# An antibody Fv against a bacterial VRR-NUC domain-containing protein

Target sequence: MSEKEWMAQVLQLADLLGWLCYHTHDSRRSREGFPDLVLAKAGRRTIFAELKTETGATTPAQDRWIATLRAAGDRVFVWRPADLLEVAQTLRE

Starting design: VH: EVQLVQSGAEVKKPGASVKVSCKASGYTFTDHIIYWVRQAPGQGLEWIGEIYPGDGKTNFNEKFKSRATLTVDTSTSTAYLELSSLRSEDTAVYYCARTRLEHYWGQGTLVTVSS VL: DIQMTQSPSSLSASVGDRVTITCKASQNVIFLLAWFQQKPGKAPKGLIYSADNLSSGVPSRFSGSGSGTDFTLTISSLQPEDFATYYCQQELFNPWTFGQGTKVEIK

The predicted pose of the binder on its target:
């Protein structure tokens, strides 16, 4: 599954489960390594998600953003297609 | 209240194209996916694909991917399904639907394909 | 594609009866299952979302249960307006797929 196909599936699921979704259209216009998705829902903590193929690695810039956001108290995930069921459970709660 | 209002019935010949419209109201159009489903006479329901009006990204059932085009016009809050190279087995009622927790459906558009 | 199998395909019942319809998914869909009602010549109407949540405006006699692969729609006391065809749909895997339908008829 390509990263583009994986993002479409995560966006579909997030919308189904009542989350507002923001995603970067062009990473060249964003700070290097910022997470692919920001998900928001009233009464829930905001989610930042980096989307990867099953074998794709995070870059050092992505790792820095993930670590910094987590240290600030935010929920940050690296989601791969094998995580689909876990993603759904996270978006339900 | 969420409403999805579809265009009227169409009669087409094999090989033609059809474009069905779906006008949304009662919510922020760009916030939610619109998906399309069809139902052949006396048959069950079949998912065609979806579009996210916020960015125009689409996802399709592979069965339809080569013949279906999904678009939106955000200025009129209207989604469109275009199906090309029509065959008699494409005769069906075509529905648009929106989901966010609950499911809301358009009234359906009958497309009849006959020679 | 995920196959959704409903049982029974049809049933006859009287007003006031308790009606149970089952839906089995060919793979684990956790809670991503919806139930719809469809009357002849009409669009489907959402009844239940996320396996067990009642949609707005749907009478409380309707309920959904189950998770994983096995799901149930229950009508606690059948009313005349409930004679219709009922469909389940999984919403986890693309393409989204529907059960073949269960027709509920008057006895």
């Amino acid at each position: 599954m390509s990263e583009k196909e994986w993002m479409a599936q995560v966006l579909q699921l997030a919308d189904l489960l009542g989350w507002l979704c923001y995603h970067t259209h062009d990473s060249r216009r964003s700070r290097e390594g910022f997470p692919d998705l920001v998900l928001a829902k009233a009464g829930r903590r905001t989610i930042f998600a980096e989307l990867k193929t099953e074998t794709g690695a995070t870059t050092p810039a992505q790792d820095r953003w993930i670590a910094t956001l987590r240290a600030a108290g935010d929920r940050v995930f690296v989601w791969r297609p094998a995580d689909l069921l876990e993603v759904a459970q996270t978006l339900r709660e | 209240e969420v409403q999805l209002v579809q265009s009227g019935a169409e009669v087409k010949k094999p090989g033609a194209s059809v474009k069905v419209s779906c006008k949304a109201s009662g919510y922020t159009f760009t916030d939610h996916i619109i998906y399309w489903v069809r139902q052949a006479p006396g048959q069950g329901l079949e998912w065609i694909g979806e579009i996210y009006p916020g960015d125009g990204k689409t996802n399709f059932n592979e069965k339809f991917k080569s013949r279906a085009t999904l678009t939106v016009d955000t200025s009129t809050s209207t989604a469109y399904l275009e199906l090309s190279s029509l065959r008699s087995e494409d005769t069906a009622v075509y529905y648009c639907a929106r989901t966010r927790l609950e499911h809301y459906w358009g009234q359906g558009t009958l497309v009849t394909v006959s020679s | 594609d995920i196959q959704m199998t409903q049982s029974p395909s049809s049933l006859s019942a009287s007003v006031g009866d308790r009606v149970t319809i089952t839906c089995k998914a060919s793979q684990n869909v956790i809670f991503l299952l919806a139930w719809f009602q469809q009357k002849p010549g009409k669009a489907p109407k959402g009844l239940i979302y996320s396996a067990d949540n009642l949609s707005s405006g749907v009478p409380s006699r309707f309920s959904g249960s189950g998770s994983g692969t096995d799901f149930t729609l229950t009508i606690s006391s059948l009313q005349p307006e409930d004679f219709a065809t009922y469909y389940c749909q999984q919403e986890l895997f693309n393409p989204w797929t529907f059960g073949q339908g269960t027709k509920v008829e008057i006895k």

The Fv meets two target helices, around Gln12 to Leu17 and Leu84 to Arg92, plus the Gly18 loop and the strand from Leu20 to His23. HC and LC mark the antibody's heavy and light chains, each numbered sequentially. All structures and outcomes here are computed, not measured.

## LC S50I

LC Ser50, in CDR-L2, only grazes target Leu17 and Arg92. With isoleucine, the modelled interface deteriorates sharply. No reliable pose emerges, perhaps because a larger, branched side chain lacks room.

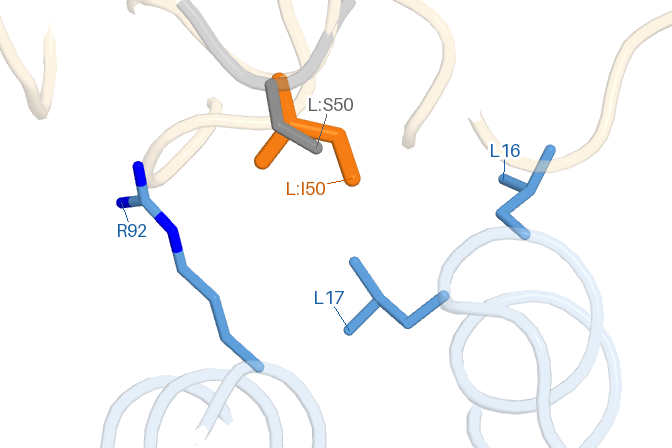
LC S50I beside target Leu16, Leu17 and Arg92, with the old side chain gray, the new one orange and target residues blue. Only one of the repeated predictions is pictured each time, with dashes for its possible hydrogen bonds; a bond that most other predictions lack is treated as absent in the text.

## HC T99S

HC Thr99, in CDR-H3, rests against target Leu16. Serine is predicted to impair binding severely. The complex cannot be placed confidently, which suggests that threonine's methyl group matters for covering the leucine or shaping the loop.

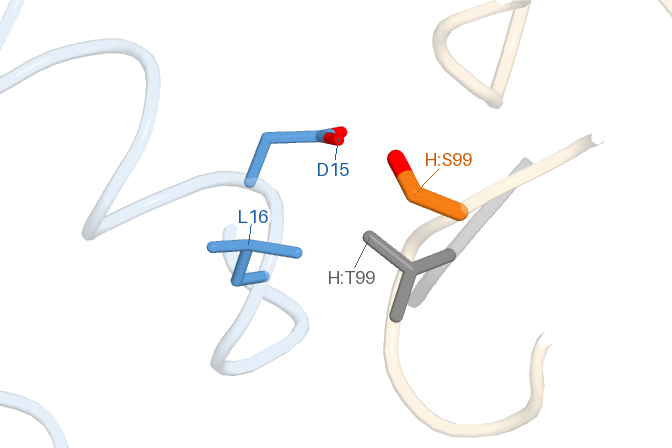
HC T99S with target Asp15 and Leu16.

## HC D31H

HC Asp31, in CDR-H1, lies against target Leu20. The histidine mutant comes out far behind in the prediction. Its pose is uncertain, and that one contact does not explain the loss.

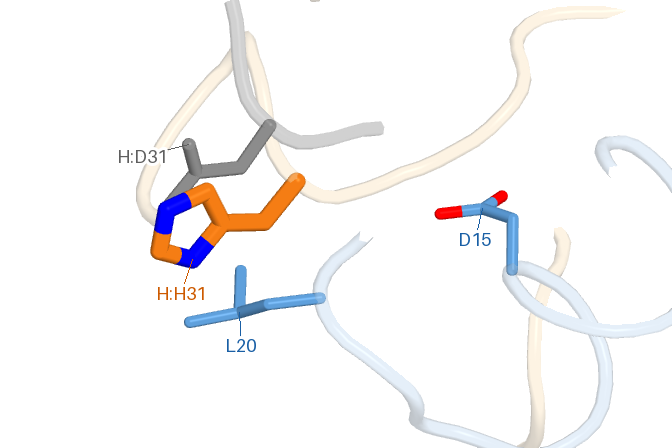
HC D31H laid onto the earlier pose, with target Asp15 and Leu20.

## LC E91L

LC Glu91, in CDR-L3, touches target Leu16. Leucine leaves the prediction essentially unchanged and is not kept. It preserves the contact, while LC Asn94 loses its hydrogen bond to target Gln12, possibly offsetting any benefit from a nonpolar partner for Leu16.

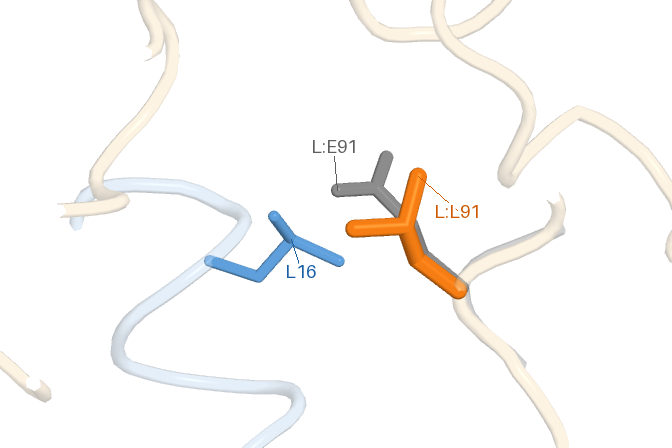
LC E91L with target Leu16.

## HC Y52R

HC Tyr52, in CDR-H2, just brushes target Cys21. The predicted effect of arginine is strongly negative. No dependable pose remains; a flexible, charged chain may be a poor substitute for a flat ring here.

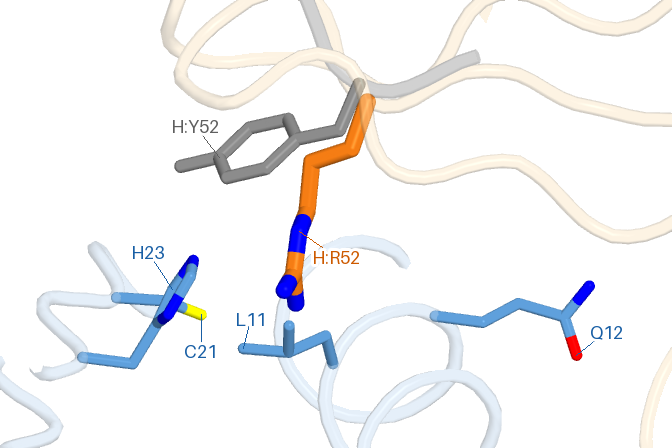
HC Y52R laid onto the earlier pose, with target Leu11, Gln12, Cys21 and His23.

## LC W96Y

LC Trp96, in CDR-L3, leans on target Gln12 and hydrogen-bonds to it. With tyrosine, the modelled interaction gets much weaker. The pose becomes uncertain, suggesting that a smaller aromatic ring cannot fill the indole's place.

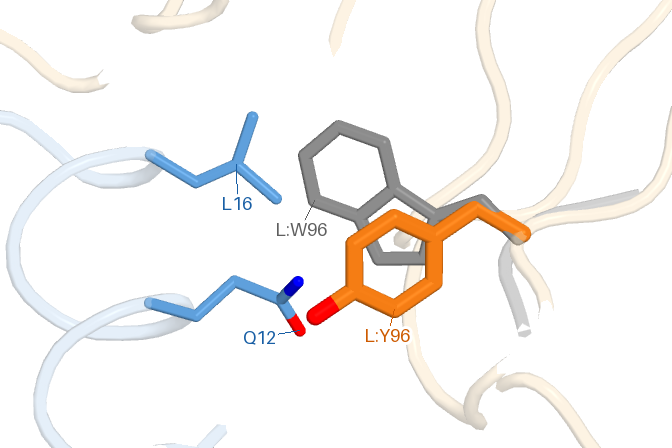
LC W96Y laid onto the earlier pose, with target Gln12 and Leu16.

## HC L101F

HC Leu101, in CDR-H3, contacts target Leu17 and Gly18 and makes a backbone-to-backbone hydrogen bond with target Leu16. Phenylalanine is predicted to impair binding greatly. No convincing pose forms, perhaps because the rigid ring prevents the close approach that this bond requires.

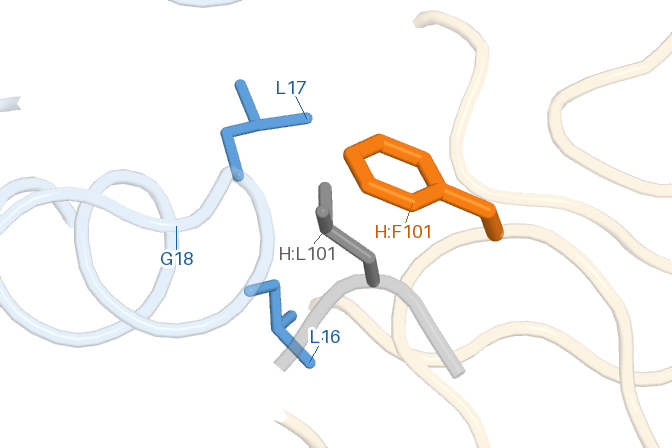
HC L101F with target Leu16, Leu17 and Gly18.

## HC D55F

HC Asp55, in CDR-H2, touches target His23 and hydrogen-bonds to it. With phenylalanine, the modelled interface improves, making this the best design so far. The ring spreads across target Leu11, Cys21, Tyr22 and His23, and HC Tyr52 now settles against target Leu11, Asp15 and Cys21. Covering this largely nonpolar patch probably outweighs the lost hydrogen bond.

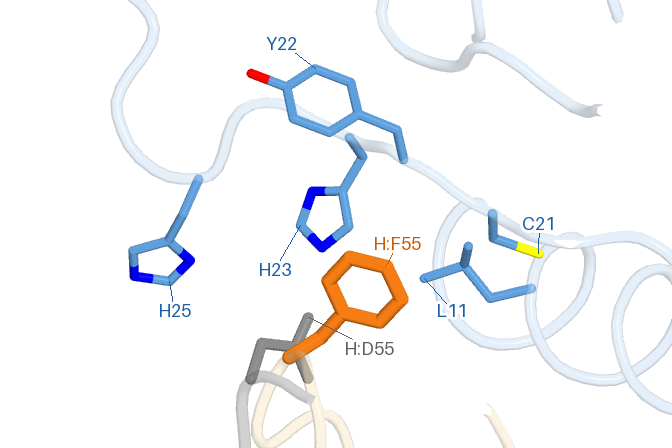
HC D55F with target Leu11, Cys21, Tyr22, His23 and His25.

## HC E50H

HC Glu50, in CDR-H2, contacts target Gln12 and accepts a hydrogen bond from it. Histidine comes out level with the best design so far in the prediction and is dropped. It keeps both the contact and a hydrogen bond, though LC Trp96 loses its own bond to that glutamine. A negative charge seems unnecessary here.

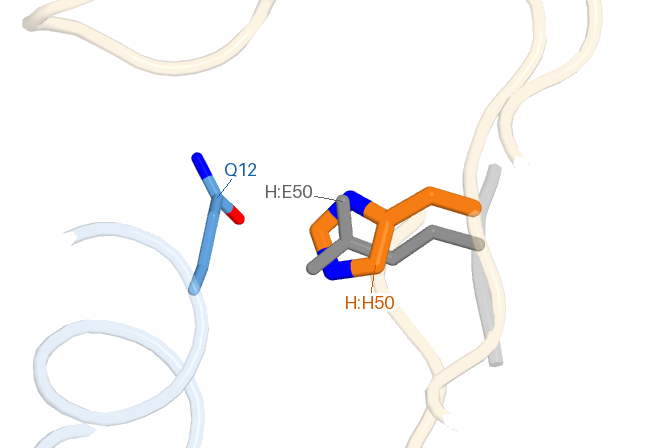
HC E50H with target Gln12.

## HC Y52V

In the D55F background, HC Tyr52 lies against target Leu11, Asp15 and Cys21. Valine makes the modelled interaction far weaker. As with arginine, the pose is unreliable, so the ring's shape and reach probably matter more than hydrophobicity alone.

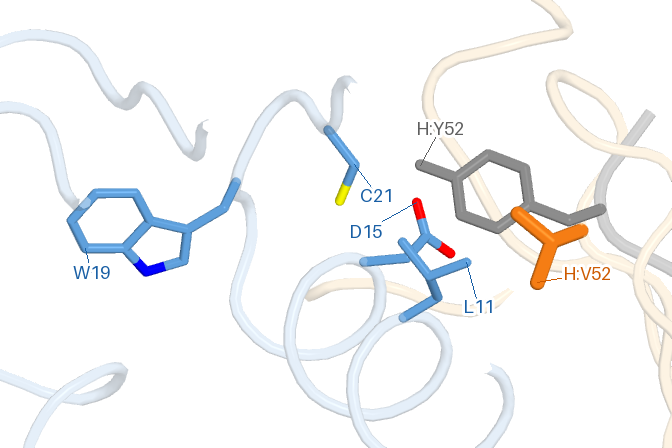
HC Y52V laid onto the earlier pose, with target Leu11, Asp15, Trp19 and Cys21.

## LC I30W

LC Ile30, in CDR-L1, sits against target Leu85. Tryptophan has a large negative predicted effect. It reaches target Gln9, Gln12, Leu13, Leu16 and Leu84, but the hydrogen bond from HC His32 to target Asp15 disappears. So do the contacts of HC Thr99 with target Leu16 and LC Phe31 with target Gln89. The bulky ring apparently gains its contacts by shifting the whole interface.

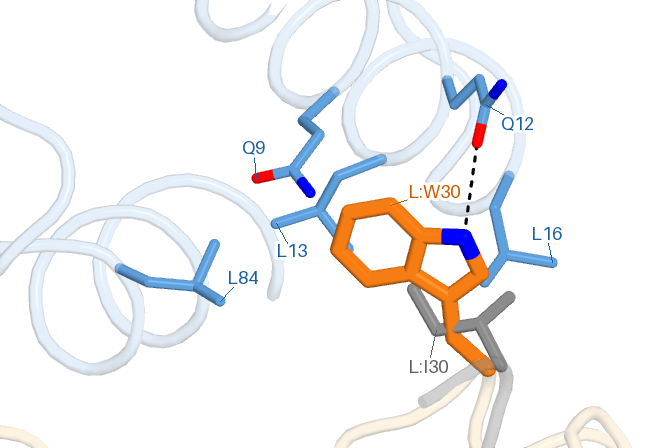
LC I30W, with the old binder laid onto the new pose, beside target Gln9, Gln12, Leu13, Leu16 and Leu84.

## LC F31L

LC Phe31, in CDR-L1, spans target Leu17, Ala88, Gln89 and Arg92. The leucine mutant falls well behind in the prediction. Only the Arg92 contact survives, so a broad ring is probably needed to bridge the two helices.

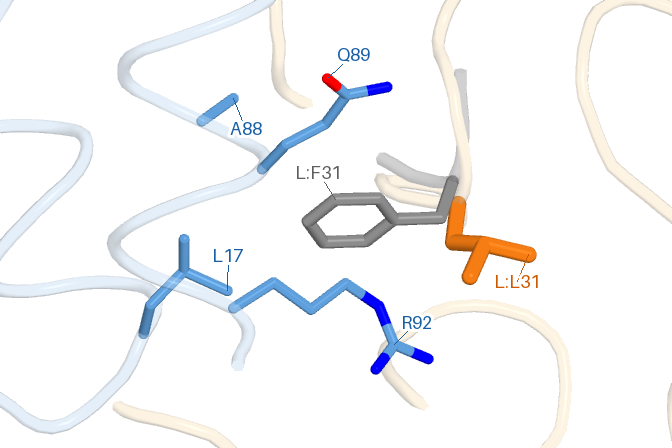
LC F31L with target Leu17, Ala88, Gln89 and Arg92.

## LC W96D

LC Trp96 still contacts and hydrogen-bonds to target Gln12 in the best design so far. Aspartate causes the modelled interface to deteriorate badly, leaving no trustworthy pose. Since E50H removes the indole's hydrogen bond at no net predicted cost, tryptophan's size and shape are the likelier requirement.

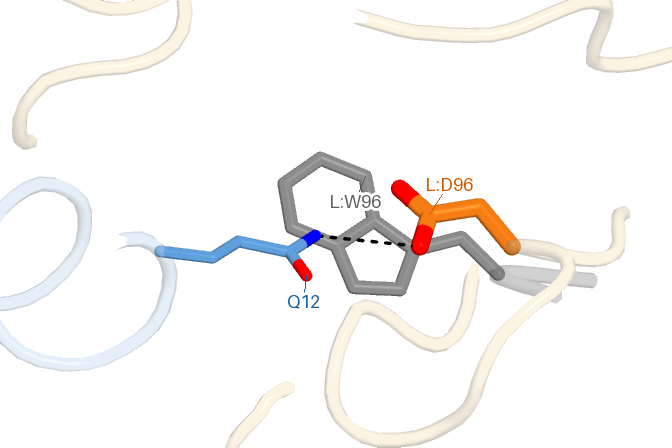
LC W96D with target Gln12.

## HC H32S

HC His32, in CDR-H1, hydrogen-bonds to target Asp15. Serine is predicted to improve binding and joins D55F in the best design so far. It keeps the bond, while HC Arg100 gains a salt bridge to Asp15 and a hydrogen bond to the backbone of target Trp19. LC Leu32 also picks up contact with target Leu16. The smaller side chain plausibly lets the arginine reach the aspartate.

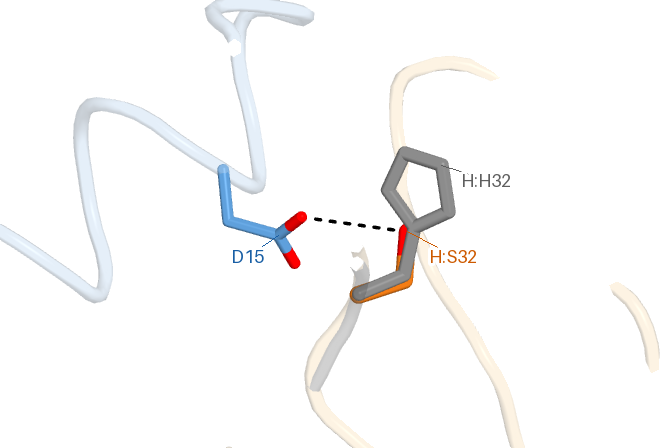
HC H32S with target Asp15.

## HC E50S

HC Glu50 still lies against target Gln12 and hydrogen-bonds to it. With serine, the modelled interaction gets stronger, and the mutation is kept. Serine retains a hydrogen bond with less bulk. HC Asn59 now touches and hydrogen-bonds to Gln12, and HC Lys57 meets target Ala8, although LC Trp96 loses its bond to Gln12. Because histidine gives no gain, the likely benefit is extra room for CDR-H2 to approach the helix.

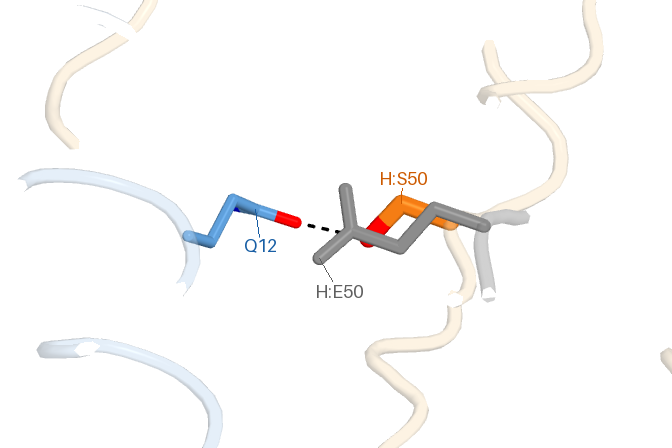
HC E50S with target Gln12.

## The resulting design

The best design overall carries HC H32S/E50S/D55F. It comes out far ahead of the start in the prediction, with a confidently modelled interface.

Final sequence: VH: EVQLVQSGAEVKKPGASVKVSCKASGYTFTDSIIYWVRQAPGQGLEWIGSIYPGFGKTNFNEKFKSRATLTVDTSTSTAYLELSSLRSEDTAVYYCARTRLEHYWGQGTLVTVSS VL: DIQMTQSPSSLSASVGDRVTITCKASQNVIFLLAWFQQKPGKAPKGLIYSADNLSSGVPSRFSGSGSGTDFTLTISSLQPEDFATYYCQQELFNPWTFGQGTKVEIK

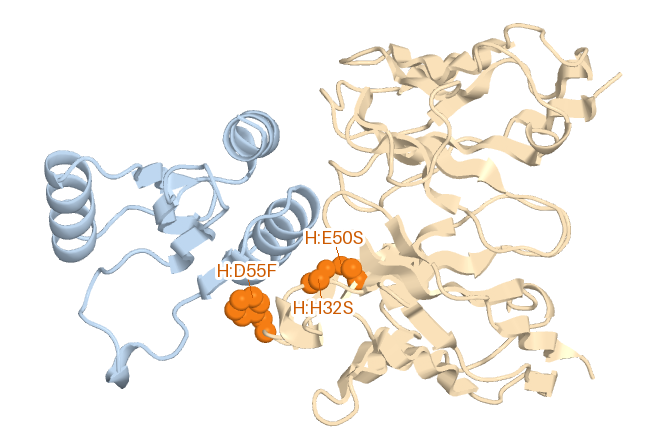
The final complex, with the target pale blue, the binder pale orange and the side chains that differ from the start as orange spheres.

## What this target wants

The predictions favor small hydrogen-bonding side chains at HC 32 and HC 50, facing target Asp15 and Gln12. These appear to leave room for HC Arg100 to pair with Asp15 and for HC Asn59 to join LC Asn94 in bonding to Gln12.

They also favor aromatic rings in three places: HC Tyr52 and Phe55 over target Leu11 and the strand, LC Phe31 across the two target helices, and LC Trp96 against target Gln12 and Leu16. HC Thr99 and Leu101 supply a close fit around target Leu16 to Gly18, while LC Asp52 forms a salt bridge with target Arg92.

The predictions argue against shrinking or replacing the rings at HC 52, LC 31 and LC 96, trimming HC Thr99, or adding bulk at LC 30, LC 50, HC 31 and HC 101. Extra contacts at one residue seem to help only when the rest of the interface stays seated.